A binder for the putative metallo-hydrolase YflN faces a mixed surface. Helices and a neighboring patch of strand and loop expose aliphatic and aromatic side chains, interspersed with charged groups. The chemical problem is to cover that surface while repaying the cost of stripping water from its polar atoms.

The target sequence is: MQLHRIQGYIQTMYLAEYPDKLLLLDGASRADIPHLKDFIEHQLHRPFSDLKLVVVTHMHPDHAGGAHKLRDLTGCKLLAAKRENQWYSGVDGWLMHLTDLMLARWMANRMRKPKQNLWYSRKLKPDIELIDGQFIPGFDDWQVLETLGHTDRDLSVYHSEQDVLYVADLMVQVKKHLIAPFPIFHPNQYRQSLKRVFEMNPQCLLLAHGGEVTLDEKAYQHILNTAPTKPMTHWRVTKVKAKGLLFALFRRK

The starting design, a helical minibinder of 63 residues, is: MSEYLLTFFAVFILFNGKNPKIRKKIQKALGIDDEDLDYIVREFARAYGGYYYDDDDDDDFFR

The two are predicted to dock like this:
């Protein structure tokens, strides 16, 4: 198995190559599909339909945004954590979906990326649903782990033979620092997940926002000590910031 | 429920705060001038990028 790192629209993609099949470690953004197709066809010299399976680690636009379209174009299977409900459910879920799409577009603008269509269905329809510790069908050298806390359904994917762990958004690299993601919906689960990954001590961690890193004790303790103890979400941050803005605007006048 | 609406509007202001037509509608609705809107946009950009370590040389999320 050979692992390819591919720079995506607002995140890093990881493609596992086998002689007869390809596995994508996360569903990318909707904007990533042409670049991924070009890489497979013109750099790997393989038909796009060699993509057989996509792991969708969670529902944010840069992790699920390409999933259904990739299935439509390649015939691949979509894999996600087994859940009884949708992440973007109800009226609240609909608002969160639109907000996350705007935030993804805003992030792309800050990264000086051209405007691209990021639209995708807020409802995921996976072909395969796994629970913690299960091996990926047809790619049984990979194991899914539930590394919850950023959302309620985050997966990481472990290759034991190469000792490589893709952790999606469990941590983010900003320059030379590893930090906790934003948001964190479940801070207690987040700490448990971070501890589990630290104790696994894989030779290589793969980040969606960053690259290949190691998690030494200093970095682990820094993230652990600075991670929130209460949910750190967009609406909580907005509520706090809105109060401060009202006070600050009064003082300027 | 209202927190989701507040957040949607805050991100709407952040995303559209530099679009000339939408910007003027925001200013009229909120009763604010250019300086106040620029300040609001900067503060929400900081809030949603607040997990990232900010350095003057390398990070635009707070500006």
């Amino acid at each position: 198995m050979q692992l390819h790192r591919i720079q995506g629209y607002i995140q890093t993609m990881y493609l596992a190559e086998y002689p007869d099949k390809l596995l994508l470690l996360d569903g990318a953004s909707r904007a990533d599909i042409p670049h991924l197709k070009d890489f497979i066809e013109h750099q790997l010299h393989r038909p796009f339909s060699d993509l057989k399976l996509v792991v969708v680690t969670h529902m944010h636009p840069d992790h699920a945004g390409g999933a259904h379209k990739l299935r439509d174009l390649t015939g691949c299977k979509l894999l996600a954590a087994k859940r009884e409900n949708q992440w973007y459910s109800g009226v609240d879920g609909w608002l969160m979906h639109l907000t996350d799409l705007m935030l993804a577009r805003w992030m792309a603008n800050r990264m000086r990326k051209p405007k691209q269509n990021l639209w995708y269905s807020r409802k995921l329809k996976p072909d395969i649903e796994l629970i913690d510790g299960q091996f990926i069908p047809g790619f049984d050298d990979w194991q899914v782990l539930e590394t919850l806390g950023h959302t309620d359904r985050d997966l990481s994917v472990y290759h034991s033979e190469q000792d490589v762990l893709y952790v999606a958004d469990l941590m983010v690299q900003v320059k030379k620092h590893l930090i906790a993601p934003f948001p964190i919906f479940h801070p207690n689960q987040y700490r448990q997940s971070l501890k589990r990954v630290f104790e696994m001590n894989p030779q290589c961690l793969l980040l969606a926002h960053g690259g290949e890193v190691t998690l030494d004790e200093k970095a682990y303790q820094h993230i652990l000590n600075t991670a929130p103890t209460k949910p750190m979400t967009h609406w909580r941050v907005t509520k706090v910031k809105a109060k401060g803005l009202l006070f600050a605007l009064f003082r300027r006048k | 429920m209202s927190e989701y609406l507040l957040t949607f509007f805050a991100v709407f202001i952040l995303f559209n705060g530099k679009n000339p037509k939408i910007r003027k509608k925001i200013q009229k609705a909120l009763g604010i001038d250019d300086e106040d809107l620029d300040y609001i946009v900067r503060e929400f950009a900081r809030a949603y990028g607040g997990y990232y370590y900010d350095d003057d040389d390398d990070d635009d999320f707070f500006r």

Every structure and binding change described here is a computed prediction, and none is measured. Each mutant is compared with the parent sequence, meaning the best design so far. Residues numbered up to 63 are the binder's, and higher numbers are the target's.

The first mutant combines p.Phe15Glu, p.Tyr51Trp and p.Asp57Glu. Binder Phe15 lies against target Met102, Arg105 and Trp106, Tyr51 grazes Ile179 and Ala180, and Asp57 has no lasting partner. If these substitutions are made, binding is expected to be better, and all are carried forward. Glu15 gives up Trp106 but forms a salt bridge with Arg105, Trp51 reaches Phe182 and Met232, and Glu57 brushes Lys175. Either the ion pair or the broader ring could explain the gain.

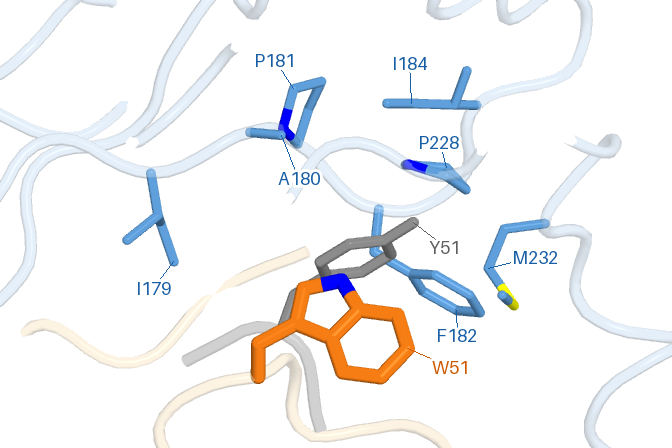
Binder p.Tyr51Trp near target Ile179, Ala180, Phe182 and Met232, with the old side chain gray, the new one orange and target residues blue. These views use one predicted model apiece and draw its polar contacts as dashes; only those that persist from model to model count as bonds in the text.

In helix 3, p.Asp36Gly, p.Glu43Asp and p.Tyr52Met alter two acids, paired respectively with target Arg252 and Lys241, and a ring that skims Val174. They leave the predicted hold on the target about as it was, so the parent sequence stays. The binder shifts, losing the Arg252 pairing at position 36 and some contact with Leu245 and Leu249, while Asp43 retains Lys241. Met52 finds Met107, Arg110 and Met111, perhaps offsetting the losses.

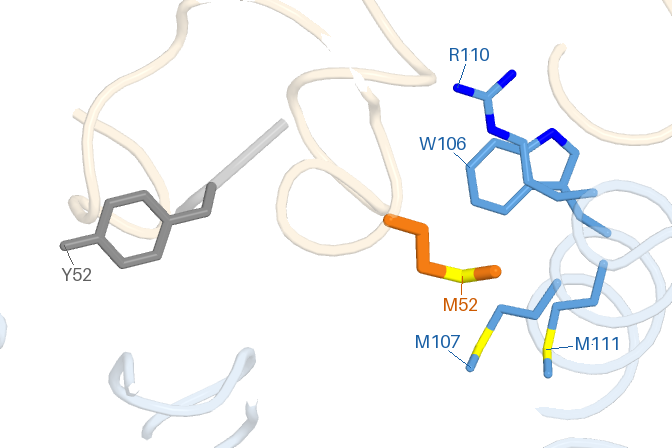
Binder p.Tyr52Met near target Met107, Arg110 and Met111, with the old binder laid onto the new pose.

Next come p.Trp51His, replacing the ring against target Phe182 and Met232, and p.Asp58Ile, at a position without a stable partner. The predicted effect is favorable, and both enter the parent sequence. His51 keeps only Phe182, Ile58 remains unengaged, and Glu15 loses its salt bridge. These contacts do not explain the improvement.

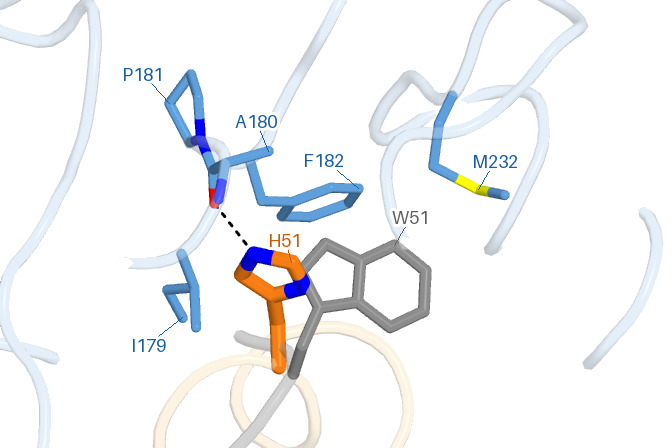
Binder p.Trp51His beside target Phe182 and Met232.

The substitutions p.Leu6Met and p.Tyr39Ile change residues resting on target Thr238 and Leu245, respectively. This mutant is predicted to bind less tightly than the parent sequence and is set aside. Met6 moves to Trp235, Ile39 scarcely reaches Leu245, and Glu43 loses packing against Lys241. A short, branched side chain may be unable to span the gap that tyrosine fills.

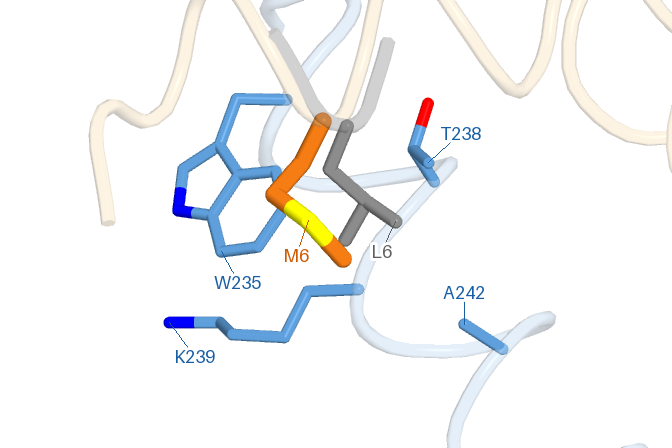
Binder p.Leu6Met near target Trp235 and Thr238.

Another mutant carries p.Tyr4Lys, p.Glu15Val and p.Lys25Ala. Tyr4 covers target Asp92, Leu95, Met96 and Trp235, Glu15 meets Met102 and Arg105, and Lys25 makes no persistent contact. With these changes, binding is expected to be better, and all are retained. Lys4 keeps the same neighbors and brings positive charge near Asp92, though no salt bridge appears. Val15 touches Met102 and recovers Trp106, while Ala25 stays off the interface. Charge complementarity and nonpolar burial may both contribute.

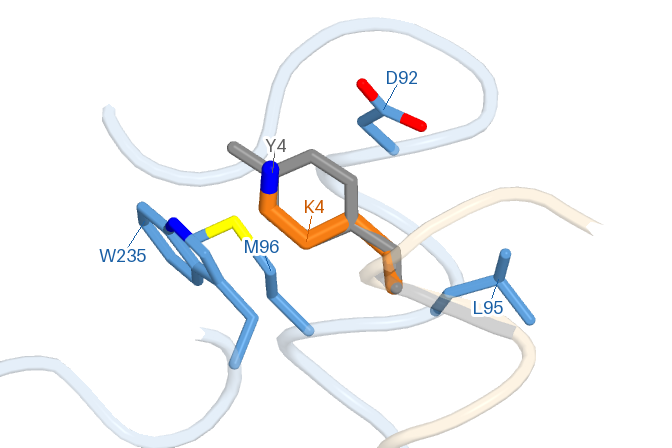
Binder p.Tyr4Lys among target Asp92, Leu95, Met96 and Trp235.

Large aromatics enter with p.Thr7Tyr, p.Val11Trp and p.Glu43Trp. Thr7 sits against target His234, Trp235 and Thr238, Val11 against Thr99, Met102 and Leu103, and Glu43 against Leu245 and its ionic partner Lys241. The substitutions leave the predicted hold far looser and are discarded. The binder can no longer be placed reliably, so its new contacts are unknown. Crowding at positions 7 and 11 is plausible, as is a cost from removing the acid.

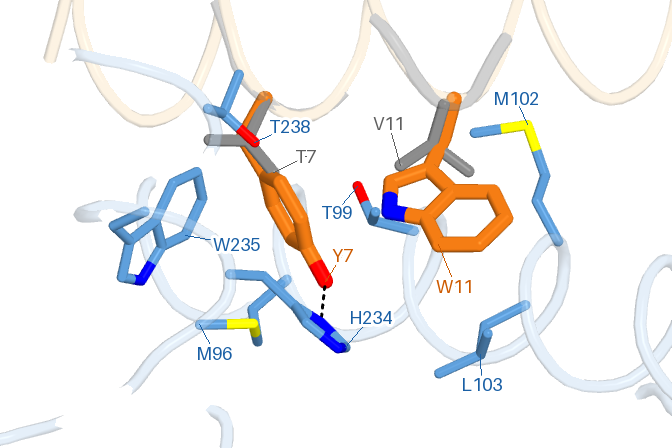
Binder p.Thr7Tyr and p.Val11Trp with target Thr99, Met102, Leu103, His234, Trp235 and Thr238.

The combination p.Leu5Pro, p.Asp36Glu and p.His51Asp affects a contact with target Leu95, contacts with Leu249 and Arg252, and the ring against Phe182, respectively. Its predicted effect is strongly unfavorable, and the parent sequence stands. Pro5 still meets Leu95, Glu36 keeps Leu249 without the salt bridge, and Asp51 disengages. Proline may disturb helix 1, and a carboxylate is probably a poor neighbor for Phe182.

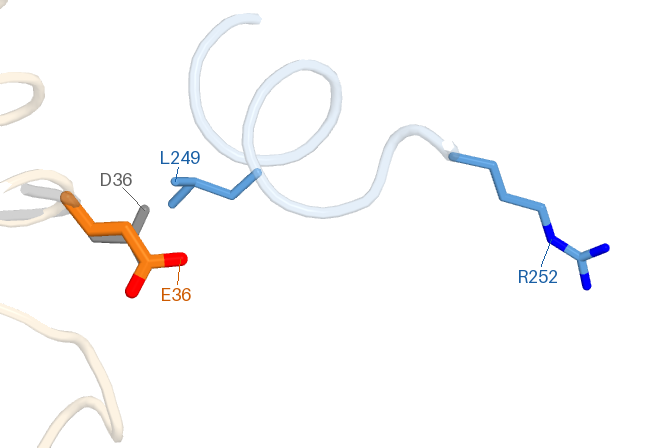
Binder p.Asp36Glu beside target Leu249 and Arg252.

With p.Phe44Leu and p.Gly49Ala, the changes fall on a ring against target Lys241 and Leu245 and a glycine just within reach of Trp106. This mutant is predicted to bind more tightly, and it becomes the parent sequence. Leu44 keeps Leu245, Ala49 settles against Trp106, and Glu35 gains contact with Arg252, although some packing on Lys241 and Arg110 is lost. Alanine's methyl group may both fill a small gap and stabilize helix 3, but its share cannot be separated from leucine's.

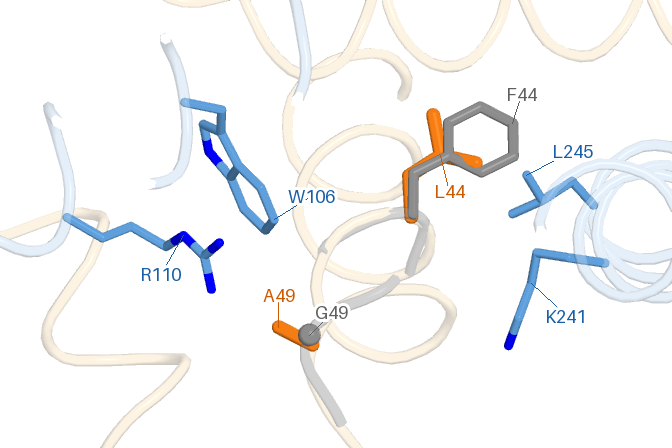
Binder p.Phe44Leu and p.Gly49Ala with target Trp106, Lys241 and Leu245.

The same helix receives p.Ala49Trp, p.His51Ile and p.Tyr52Ile. In the current parent sequence, Ala49 touches target Trp106, His51 meets Phe182 and hydrogen-bonds to the Ala180 backbone, and Tyr52 lies among Val172, Val174, Ile179 and Phe182, bonding to the last one's backbone. If these substitutions are made, binding is expected to be much poorer, so none is kept. Trp49 adds Leu103, but Ile51 detaches, Ile52 retains only Val174 and Ile179, and Glu35 releases Arg252. Losing both backbone hydrogen bonds probably matters, and the bulky indole may displace the helix.

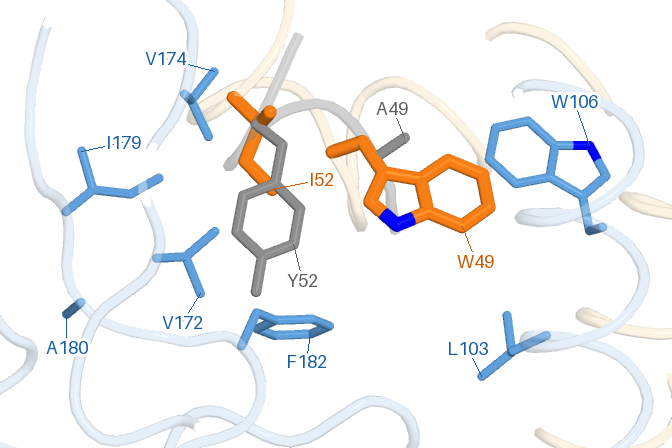
Binder p.Tyr52Ile and p.Ala49Trp with target Leu103, Trp106, Val174, Ile179 and Phe182.

A related mutant joins p.His51Ile with p.Tyr53Gln and p.Glu57Ala. Besides the histidine's contacts, these involve a glancing approach to target Arg110 and a salt bridge from Glu57 to Lys175. They leave the predicted hold much looser and are dropped. Ile51 touches Phe182 and Val237, Gln53 has no partner, Ala57 meets Val174, and Ala45 and Ala49 leave Trp106. The new nonpolar contacts apparently cannot replace the lost hydrogen bond, ion pair and packing.

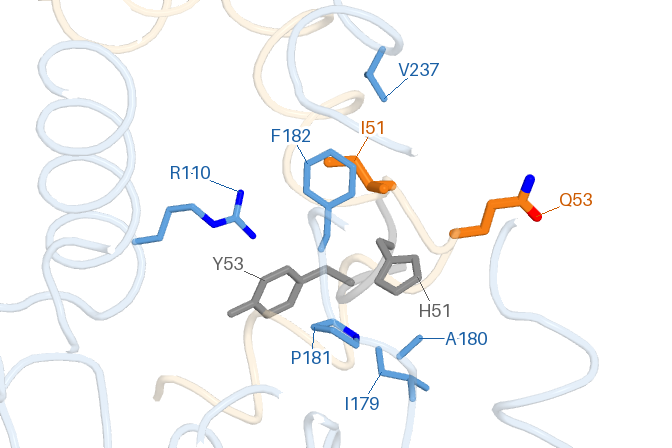
Binder p.His51Ile and p.Tyr53Gln with target Arg110, Ala180, Phe182 and Val237.

The set p.Glu3Lys, p.Leu5Ile and p.Glu57Tyr replaces acids paired with target Lys239 and Lys175, along with the leucine against Leu95. The predicted effect is strongly unfavorable, and the parent sequence is unchanged. Lys3 keeps its neighbor Trp235, Ile5 hardly reaches Leu95, Tyr57 turns to Arg110, and helix 1 rearranges its contacts. Removing two salt bridges from a lysine-rich surface is a likely cause.

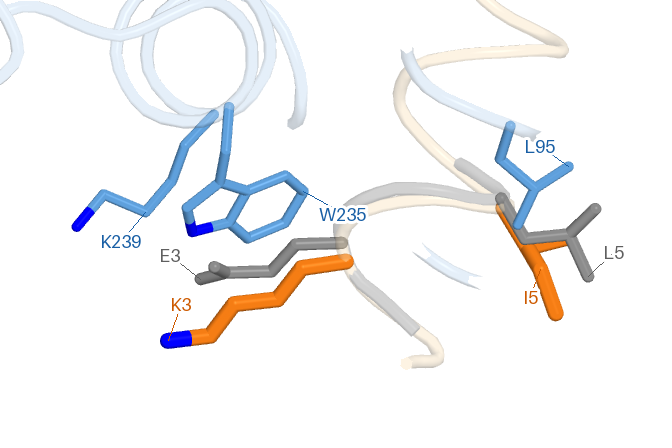
Binder p.Glu3Lys and p.Leu5Ile with target Leu95, Trp235 and Lys239.

In p.Asp36Met, p.Tyr39Gln and p.Tyr52Ser, the original residues engage target Leu249 and Arg252, Leu245 and Ala248, and the patch around Phe182, respectively. This mutant is predicted to bind less tightly and is not adopted. Met36 keeps only Leu249, Gln39 loses contact, and Ser52 merely skirts Val174 and Ile179. The missing rings probably cost more than the salt bridge, whose earlier removal is tolerated, albeit in a shifted pose.

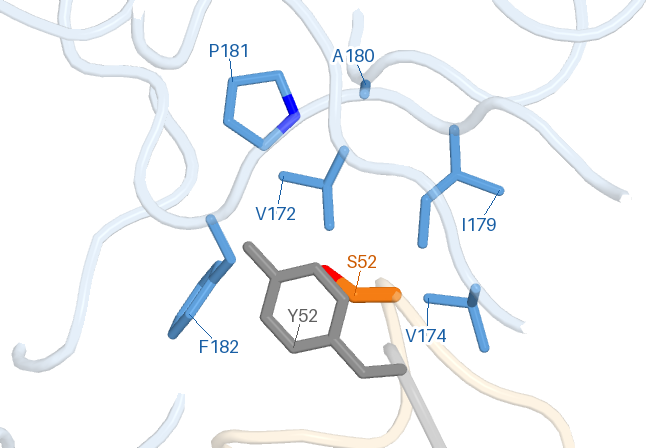
Binder p.Tyr52Ser near target Val172, Val174, Ile179 and Phe182.

The pair p.Val11Tyr and p.His51Trp enlarges the residue against target Thr99, Met102 and Leu103 and the one against Ala180 and Phe182. With both in place, binding is expected to be poorer, so the parent sequence remains. Tyr11 adds a hydrogen bond to His234, and Trp51 preserves the histidine's interactions while reaching Pro228, but Tyr48 loses His234. The added contacts do not explain the decline, though Tyr11 may crowd Tyr48.

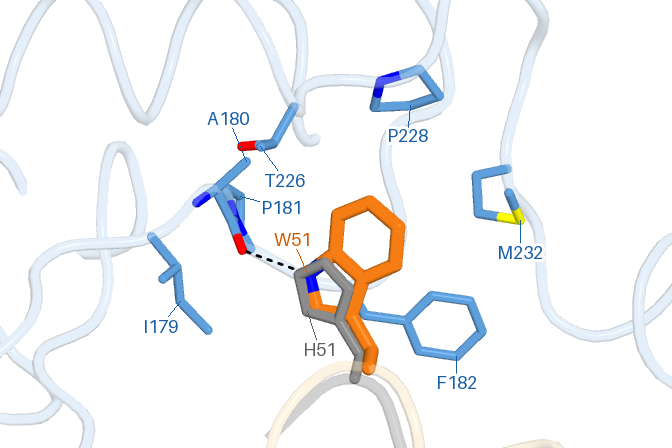
Binder p.His51Trp with target Ala180, Phe182 and Pro228.

Next, p.Leu14Phe and p.Tyr48Ser change a leucine against target Trp106 and a tyrosine that contacts His234 and Val237 and hydrogen-bonds to Thr238. They leave the predicted hold looser and are not retained. Phe14 preserves the Trp106 contact, whereas Ser48 only grazes Phe182, His234 and Thr238. Serine has a hydroxyl but presumably lacks the reach and surface to fill the tyrosine's place.

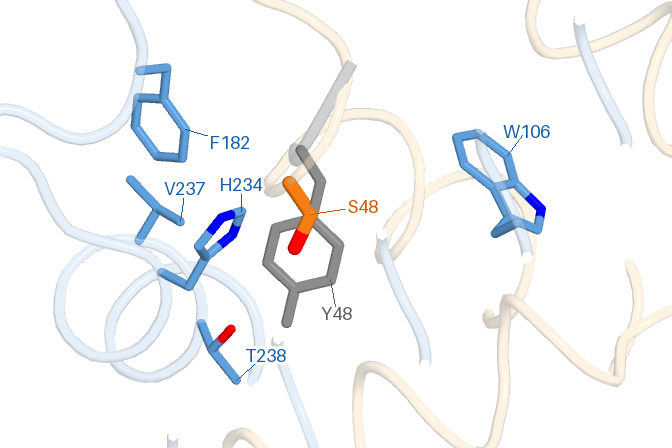
Binder p.Tyr48Ser near target Phe182, His234, Val237 and Thr238.

The substitutions p.Lys4Glu and p.Glu43His alter the lysine beside target Asp92 and the acid paired with Lys241. Their predicted effect is strongly unfavorable, and both are discarded. Glu4 sets its negative charge close to Asp92 and loses Trp235, while His43 leaves the interface. Repulsion at one site and lost attraction at the other probably act together.

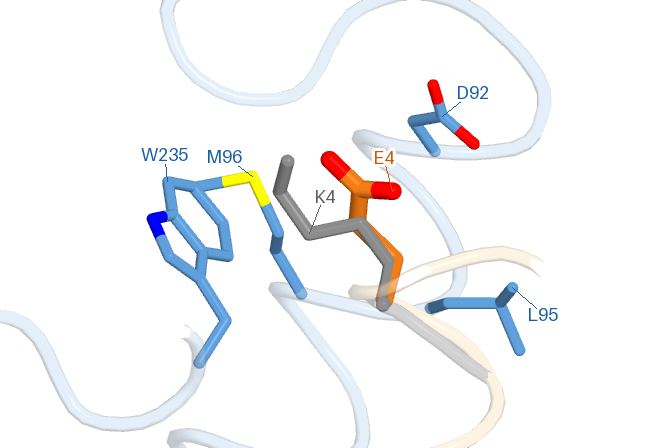
Binder p.Lys4Glu among target Asp92, Leu95, Met96 and Trp235.

Polar groups arrive with p.Phe8Gln, p.Val15Asp and p.Phe61Tyr. Phe8 covers target Leu95, Leu98 and Met102, Val15 meets Met102 and Trp106, and Phe61 lies against Trp106 and Arg110. This mutant is predicted to bind far less tightly and is set aside. Gln8 hydrogen-bonds to Thr99, Asp15 pairs with Arg105, and Tyr61 adds hydrogen bonds to Trp106 and Asn109. These seem not to repay the nonpolar contact lost at positions 8 and 15. Since an acid at 15 also occurs in an improved mutant, position 8 is the stronger suspect.

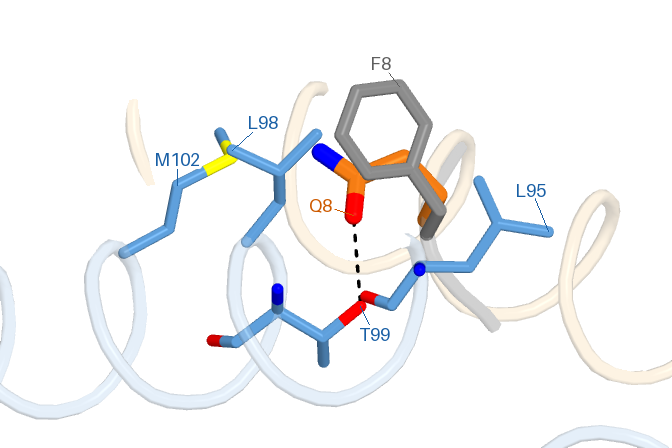
Binder p.Phe8Gln with target Leu95, Leu98, Thr99 and Met102.

The pair p.Ala49Met and p.Phe61Ile changes two neighbors of target Trp106, the second also touching Arg110. If these substitutions are made, binding is expected to be poorer, and the parent sequence is kept. Both new residues retain the old partners, so the contacts offer no clear cause. Methionine may be too large, or isoleucine may fit less well than a flat ring.

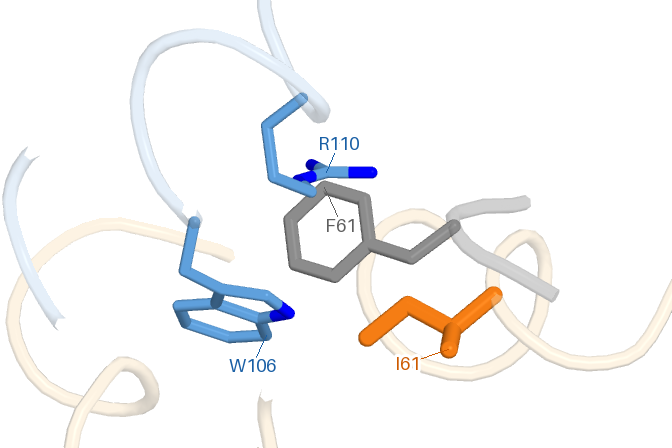
Binder p.Phe61Ile beside target Trp106 and Arg110.

The best design is therefore the mutant that introduces p.Phe44Leu and p.Gly49Ala, which also inherits Lys4, Val15, Ala25, His51, Glu57 and Ile58. It has a confidently modelled interface and is predicted to bind far better than the starting design. Its sequence is: MSEKLLTFFAVFILVNGKNPKIRKAIQKALGIDDEDLDYIVRELARAYAGHYYDDDEIDDFFR

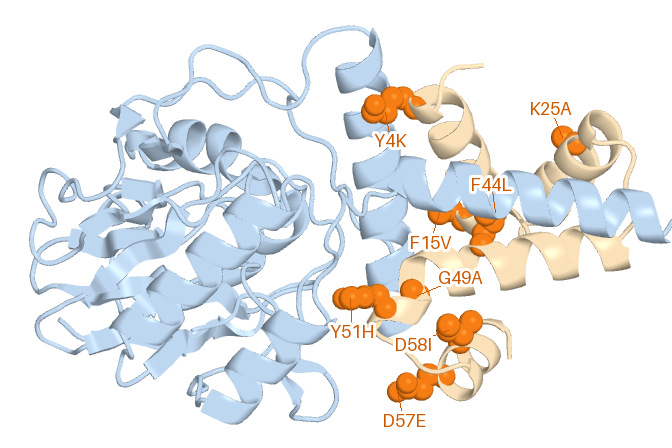
The final complex, with the target pale blue, the binder pale orange and side chains that differ from the start as orange spheres.

Because every mutant combines substitutions, preferences at single positions remain inferences. In binder helix 1, the predictions favor nonpolar Leu5, Phe8, Val11 and Val15 along the target surface from Leu95 to Trp106, with compact residues at 7 and 11. In helix 3, they favor Tyr39, Ile40 and Leu44 against target Leu245, and a small alanine at 49 against Trp106, which Phe61 also covers. Polar rings suit the places where packing and hydrogen bonding coincide: Tyr48 at target Thr238, and His51 and Tyr52 at the backbone of Ala180 and Phe182.

Around this core, the predictions favor binder acids at 3, 43 and 57, facing target Lys239, Lys241 and Lys175, and lysine at 4 near Asp92. Glu35 and Asp36 pair with Arg252, although Asp36 appears more negotiable. The predictions weigh against bulk at 7, 11 and 49, proline in helix 1, like charges brought together, and trading the interface rings for smaller side chains, even when new hydrogen bonds form.